# Designing a minibinder for a putative secreted protein from Ixodes

The target is a putative secreted protein from Ixodes.

Target sequence: MKQVTAALLVIFFVTSGWCLEKEEILDVIVDKESNRVGQQAIQVGQILRECAQGIEVHVAQNHGLENETAEYFFKRLWAGVQKVVEKVTNAIGRASEGLNYITKAAEVITAVIGEKLGSYTLSEDQVSYPNLLTELGKNLDSMGKSLIQKGSELCSTCSQKKLGDIEKNFVKKVLSSL

Starting binder: SKEKIKELRKIAESNPEAQKYAEAAIKEFEKGNIDVKKAFSLFVKFVVALQKYSPSKKDDGILLLVSIAED

The predicted pose of the binder on its target:
């Protein structure tokens, strides 16, 4: 998974603050950063999976299947969902320097949306809004699972922990944009 | 992406330790089954070498190697 590997490296970069301290033995530095980034990756993965679960619930609750005509899922709804997610991402990215991993979760969500929208547009297949959201949810859940797994490999003593209020509020904002 | 690898080599040109870890990381990224912990360890060692001997190039080197990993 090159995308998961790249995400771990970006988490390291975004959260890195170690260079202000005195030099340590290289293996100690590597182990310390592995544990720290591993925990951050688990948290990002948990956020993605919570978003995916909320999308699944939203799709199940959207029983207005009569809106699934070919014309109903026009590009306007698709573009609207993408734009709202980007607004939430931007609002959080500058407000909370200590929560840079939430910014990374937002960037992953935006990237997955962009990839899926591009794929469906190029295929010329009719795309329903519930089917688009289902695919988005599946990809966010898959990415979240991978980040949790690889984060646990980086930090064998780490575990998934209950998300705090800040993380839960971010998830709620993403889901309210549906 | 070969242009990014050439640029990374230029950034690490005067820093043999950073160059060593960058080349090893790139080799790991090119595997079909990447050992994520190994790749991450090489990346951290690369960053430490940049901080120690080429601190002004640290951020550029990091972003470039991440970009190569995404490719």
């Amino acid at each position: 998974m090159k995308q998961v590997t790249a995400a771990l490296l970006v988490i390291f970069f975004v959260t890195s603050g170690w260079c202000l301290e005195k030099e340590e033995i290289l293996d100690v530095i590597v182990d310390k950063e592995s544990n720290r980034v591993g925990q951050q990756a688990i948290q990002v993965g948990q956020i993605l999976r919570e978003c995916a679960q909320g999308i699944e619930v939203h799709v199940a609750q959207n029983h207005g299947l009569e809106n699934e005509t070919a014309e109903y899922f026009f590009k306007r709804l698709w573009a609207g969902v993408q734009k709202v997610v980007e607004k939430v991402t931007n609002a959080i990215g500058r407000a909370s320097e200590g929560l840079n991993y939430i910014t990374k979760a937002a960037e992953v969500i935006t990237a997955v949306i962009g990839e899926k929208l591009g794929s469906y547009t190029l295929s010329e297949d009719q795309v329903s809004y519930p089917n688009l959201l289902t695919e988005l949810g599946k990809n966010l859940d898959s990415m979240g699972k991978s980040l949790i797994q690889k984060g646990s490999e980086l930090c064998s003593t780490c575990s998934q922990k209950k998300l705090g209020d800040i993380e839960k509020n971010f998830v709620k904002k993403v889901l309210s944009s549906l | 992406s070969k242009e990014k690898i050439k640029e990374l080599r230029k950034i690490a040109e005067s820093n043999p330790e950073a160059q060593k870890y960058a080349e090893a990381a790139i080799k790991e990224f090119e595997k079909g089954n990447i050992d994520v912990k190994k790749a991450f360890s090489l990346f951290v060692k690369f960053v430490v070498a940049l901080q120690k001997y080429s601190p002004s190039k640290k951020d550029d080197g990091i972003l470039l190697l991440v970009s190569i990993a995404e490719d």

All structures and effects described here are a model's predictions, plausible but untested by experiment.

## Helices 3 and 4

What happens when the binder's lysine 37, which rests against target Leu154, changes to glutamate, and aspartate 59, which grazes target Phe13, changes to leucine?

This mutant is expected to be a much weaker binder than the starting design, which remains the template, the best design so far. The model cannot place it reliably on the target. Reversing one charge or removing the other could be responsible.

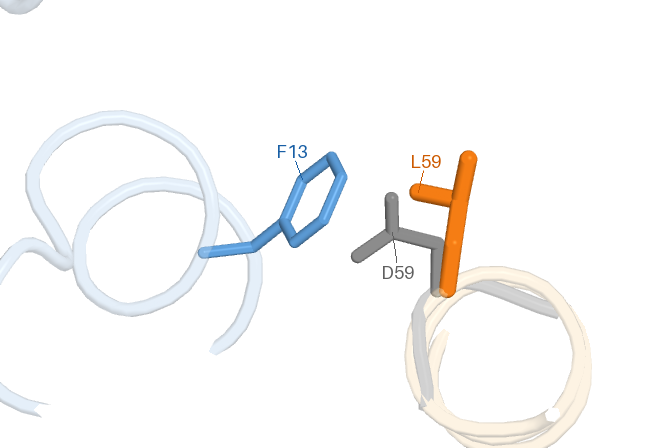
Aspartate 59 to leucine near target Phe13, overlaid on the template's pose, with the old side chain gray, the new one orange and target residues blue. Each close-up shows one of several predicted models, with close polar atoms joined by dashes; the text follows the consensus of the predictions, so the two can differ.

What about lysine 45 to glutamine with leucine 63 to isoleucine? The lysine lies against target Leu26 and Val30, and the leucine against target Phe13.

A much weaker binder is predicted. Ile63 still meets target Phe13, but Gln45 keeps only Leu26, and binder Val47 loses target Trp18. Reduced nonpolar packing may explain the drop, though neither substitution is tested alone.

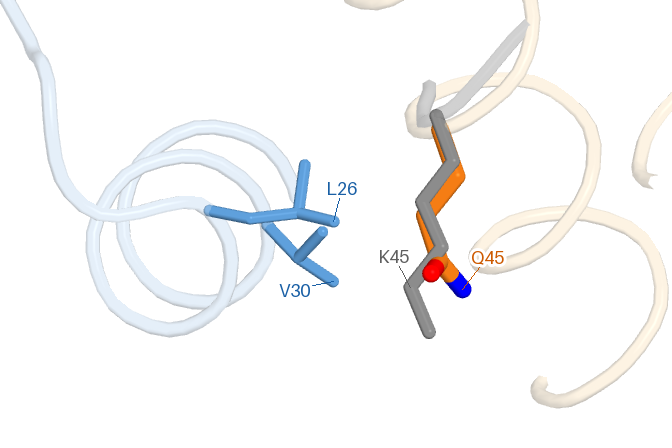
Lysine 45 to glutamine, beside target Leu26 and Val30.

How does the binder respond to valine 36 to alanine plus alanine 39 to leucine? The valine touches target Lys150, while the alanine has no consistent partner.

The pair is expected to make a much weaker binder, with no dependable bound position. Shortening residue 36 may remove useful packing, or enlarging residue 39 may crowd its neighbours.

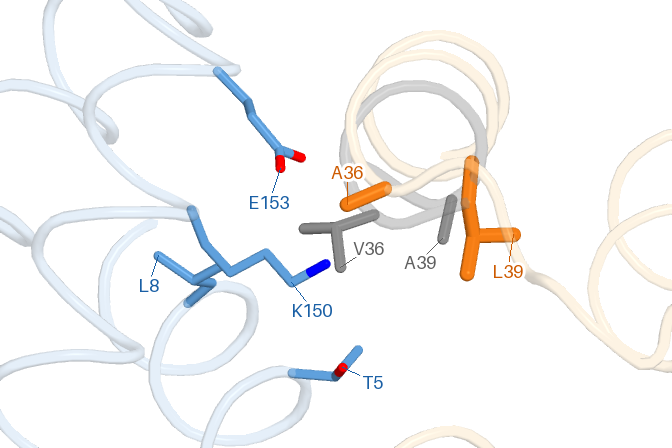
Valine 36 to alanine and alanine 39 to leucine, with target Thr5, Leu8, Lys150 and Glu153.

## Aromatic side chains on helices 2 and 3

What follows from changing phenylalanine 29 to leucine, where the helix 2 ring leans on target Leu9?

Predicted binding is about the same, and the template is kept. Leu29 only brushes target Lys2 and Thr5, which suggests that the ring's contact is dispensable.

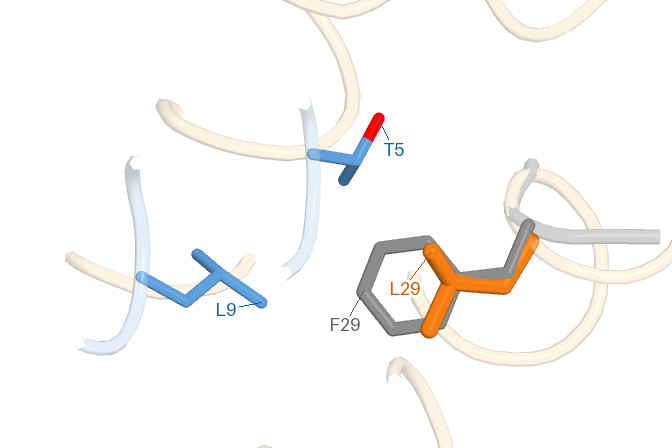
Phenylalanine 29 to leucine, near target Thr5 and Leu9.

Binder Phe40 sits among target Phe12, Glu33, Ser34, Val37 and Leu154. What comes of phenylalanine 40 to alanine, together with aspartate 59 to glutamine at the edge of target Phe13?

The mutant is expected to be a far weaker binder, and its placement is uncertain. Losing such a well-surrounded ring probably leaves a cavity, although the second substitution may contribute.

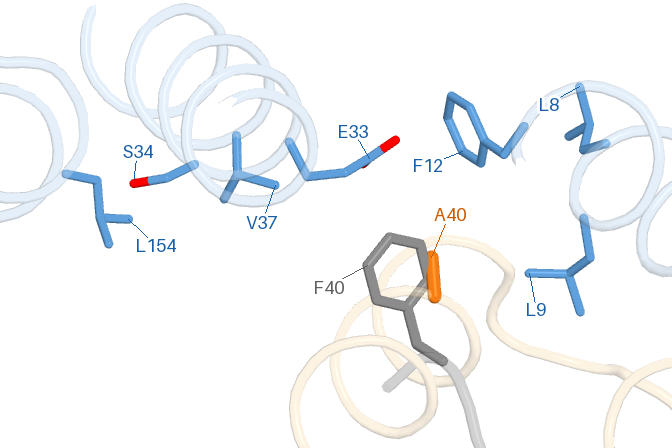
Phenylalanine 40 to alanine, among target residues including Phe12, Val37 and Leu154.

And phenylalanine 40 to glutamate alone, in the same pocket?

Again the model predicts a much weaker binder and finds no convincing complex. Burying a carboxylate among largely nonpolar side chains is probably costly, since it must give up its surrounding water.

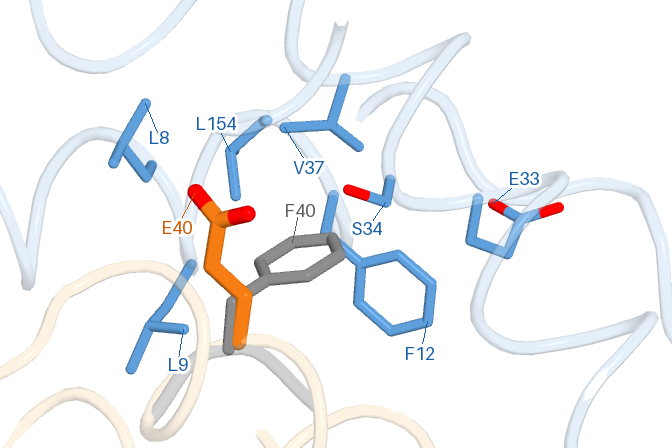
Phenylalanine 40 to glutamate, overlaid on the template's pose near target Phe12, Glu33, Val37 and Leu154.

## Around the target's N-terminus

Near the end of helix 4, binder Ala69 lightly touches target Lys2, Ala6 and Leu9. What does alanine 69 to leucine do?

This mutant is expected to be a stronger binder and becomes the template, so Leu69 is carried forward. The leucine settles against target Lys2, Thr5 and Ala6. Its longer nonpolar reach apparently outweighs the packing lost between binder Phe29 and target Leu9, and between binder Val44 and target Glu33.

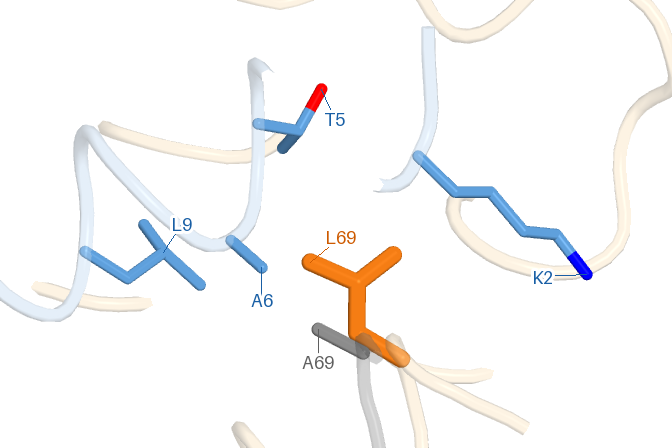
Alanine 69 to leucine, with target Lys2, Thr5, Ala6 and Leu9.

What if phenylalanine 29 to arginine is paired with lysine 45 to leucine? The ring now only skims target Lys2 and Leu9, while the lysine still lies on target Leu26 and Val30.

The prediction is a much weaker binder, without a trustworthy bound arrangement. Arginine may fit poorly in place of a nonpolar ring, or position 45 may need its charge, given the nearby target Asp27.

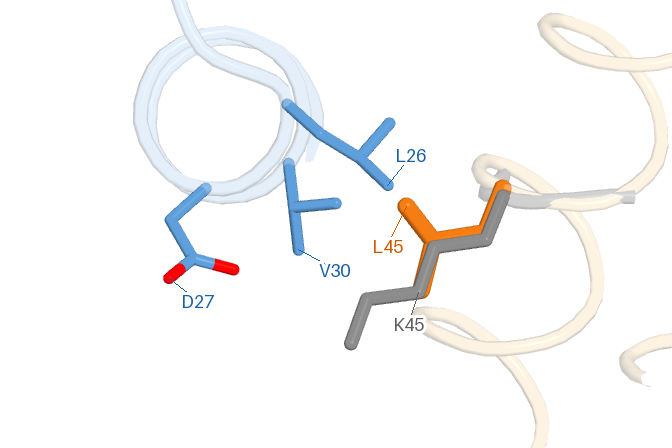
Lysine 45 to leucine, overlaid on the template's pose beside target Leu26, Asp27 and Val30.

## Helix 3 and the loop before it

Binder Val44 nestles against target Phe12 and Val30. How does valine 44 to glutamate fare?

It is expected to give a far weaker binder, which the model cannot position with confidence. A likely cause is the charge introduced into a hydrophobic contact, close to the target's acidic Asp31 and Glu33.

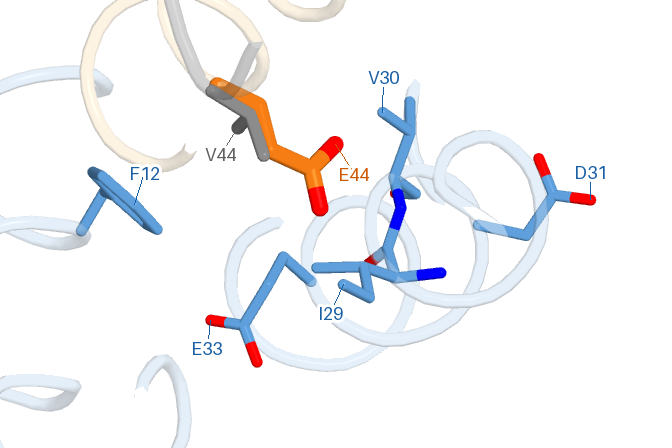
Valine 44 to glutamate, overlaid on the template's pose with target Phe12, Ile29, Val30, Asp31 and Glu33.

What about phenylalanine 40 to arginine, where the ring contacts target Glu33 along with Phe12, Ser34, Val37 and Leu154?

A much weaker binder is expected, and no reliable complex emerges. With both charges faring badly, as does the mutant containing alanine here, the pocket seems to prefer a large hydrophobic group.

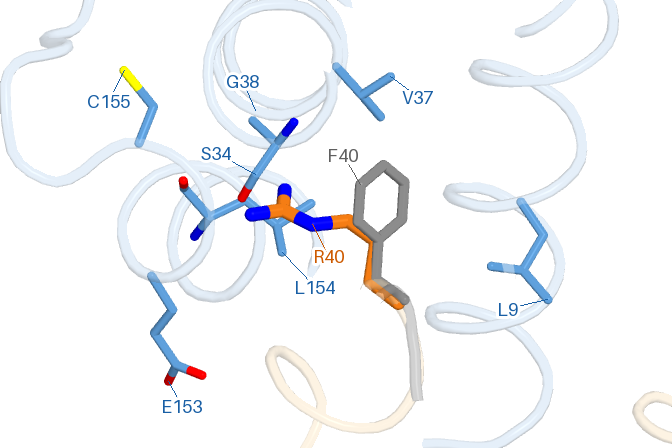
Phenylalanine 40 to arginine, overlaid on the template's pose near target Leu9, Ser34, Val37, Glu153 and Leu154.

What is the effect of isoleucine 34 to leucine with serine 41 to alanine? The loop isoleucine grazes target Met1, Lys2 and Thr5, and the serine just reaches target Val30.

This mutant is expected to be a weaker binder. Leu34 has no lasting target contact, while Ala41 still brushes Val30. Binder Val48 gains target Trp18, but binder Lys37 and Leu69 lose target Leu154 and Ala6, respectively, perhaps because the binder shifts in its seat.

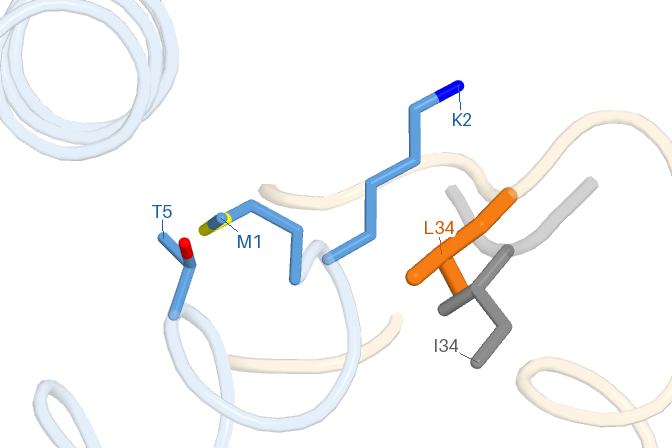
Isoleucine 34 to leucine, near target Met1, Lys2 and Thr5.

## Around target Trp18

In the template, Val48 meets target Leu20 and Leu26. What does valine 48 to leucine bring?

The model predicts a much weaker binder. Leu48 keeps target Leu26 and trades Leu20 for Trp18, an exchange that does not readily explain so large a drop.

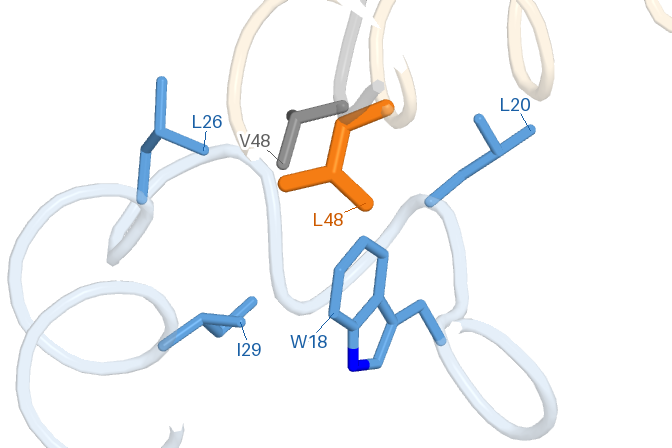
Valine 48 to leucine, with target Trp18, Leu20, Leu26 and Ile29.

Binder Lys58, on helix 4, has no regular contact with the target. How does lysine 58 to tyrosine turn out?

It is expected to make a far weaker binder. Tyr58 only glances off target Trp18, and binder Lys37 loses target Leu154. The contacts leave the size of this effect unexplained.

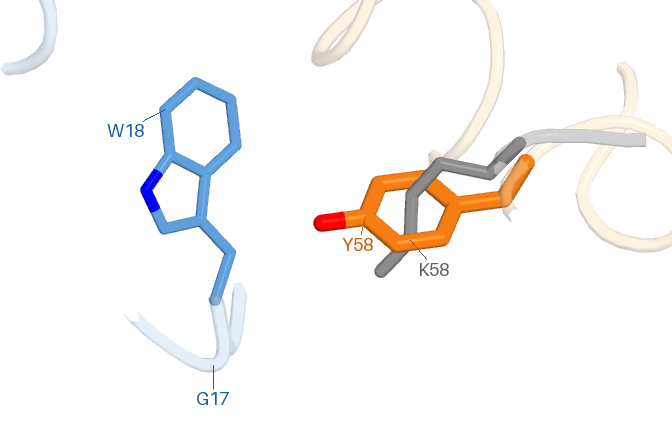
Lysine 58 to tyrosine, near target Gly17 and Trp18.

What happens with valine 48 to phenylalanine plus valine 66 to methionine? The first valine touches target Leu20 and Leu26, the second target Leu9.

A much weaker binder is predicted. Phe48 adds target Trp18 and Ile29, Met66 moves to target Val10 and Phe13, and binder Phe29 picks up target Thr5. However, binder Lys37 and Leu69 part from target Leu154 and Ala6, respectively. The extra bulk may gain local contacts while disturbing the fit elsewhere.

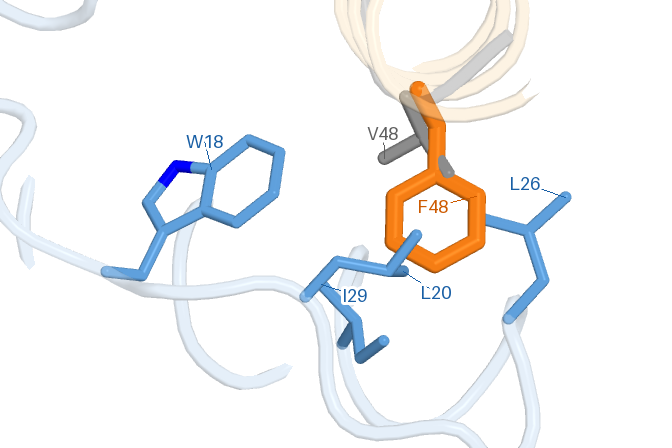
Valine 48 to phenylalanine, with target Trp18, Leu20, Leu26 and Ile29.

## Facing the target's first helix

What results from phenylalanine 29 to isoleucine together with phenylalanine 43 to isoleucine? The first ring skims target Lys2 and Leu9, and the second presses on target Leu9 and Phe12.

This mutant is expected to be a stronger binder, and both substitutions join the template. Ile29 makes no persistent target contact, and Ile43 rests on target Val10. Binder Phe40 gains target Leu9, while binder Val48 and Gln51 gain target Trp18. Smaller side chains may let the target helix settle differently, but neither substitution can be credited alone.

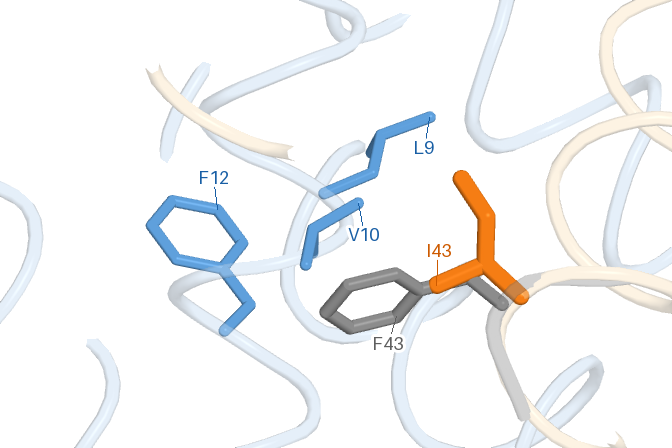
Phenylalanine 43 to isoleucine, with target Leu9, Val10 and Phe12.

## The whole interface

The best design combines alanine 69 to leucine, phenylalanine 29 to isoleucine and phenylalanine 43 to isoleucine. It is expected to be a much stronger binder than the start, and its interface is modelled with confidence.

Final binder: SKEKIKELRKIAESNPEAQKYAEAAIKEIEKGNIDVKKAFSLIVKFVVALQKYSPSKKDDGILLLVSILED

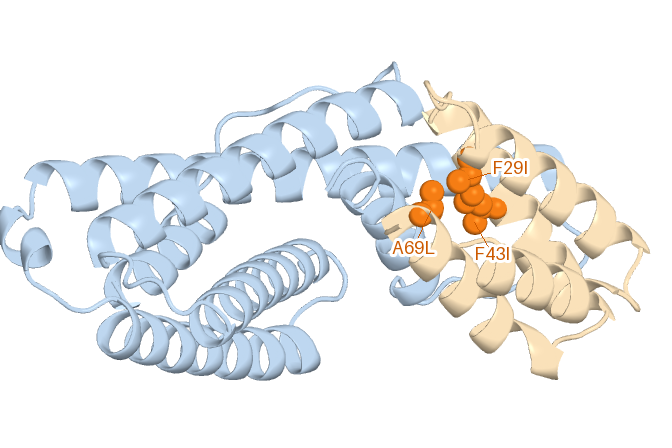
The final complex, with the target pale blue, the binder pale orange and the substituted Ile29, Ile43 and Leu69 side chains as orange spheres.

The predictions favor a hydrophobic face on binder helix 3. A large ring at position 40 fits among target Leu9, Phe13, Val37 and Leu154, while compact valines at 44, 47 and 48 cover target Phe13, Trp18, Leu26 and Val30. Lysines suit the flanks: in the final model, binder Lys37 forms a hydrogen bond with target Ser34, and Lys45 a salt bridge with target Asp27. The predictions also favor isoleucines at 29 and 43 as a pair, and leucine at 69 against target Ala6 and Ala7.

They argue against charge at binder positions 40 and 44, larger side chains at 48, and tyrosine at 58. Added contacts at one position appear worthwhile only when the interface as a whole still fits.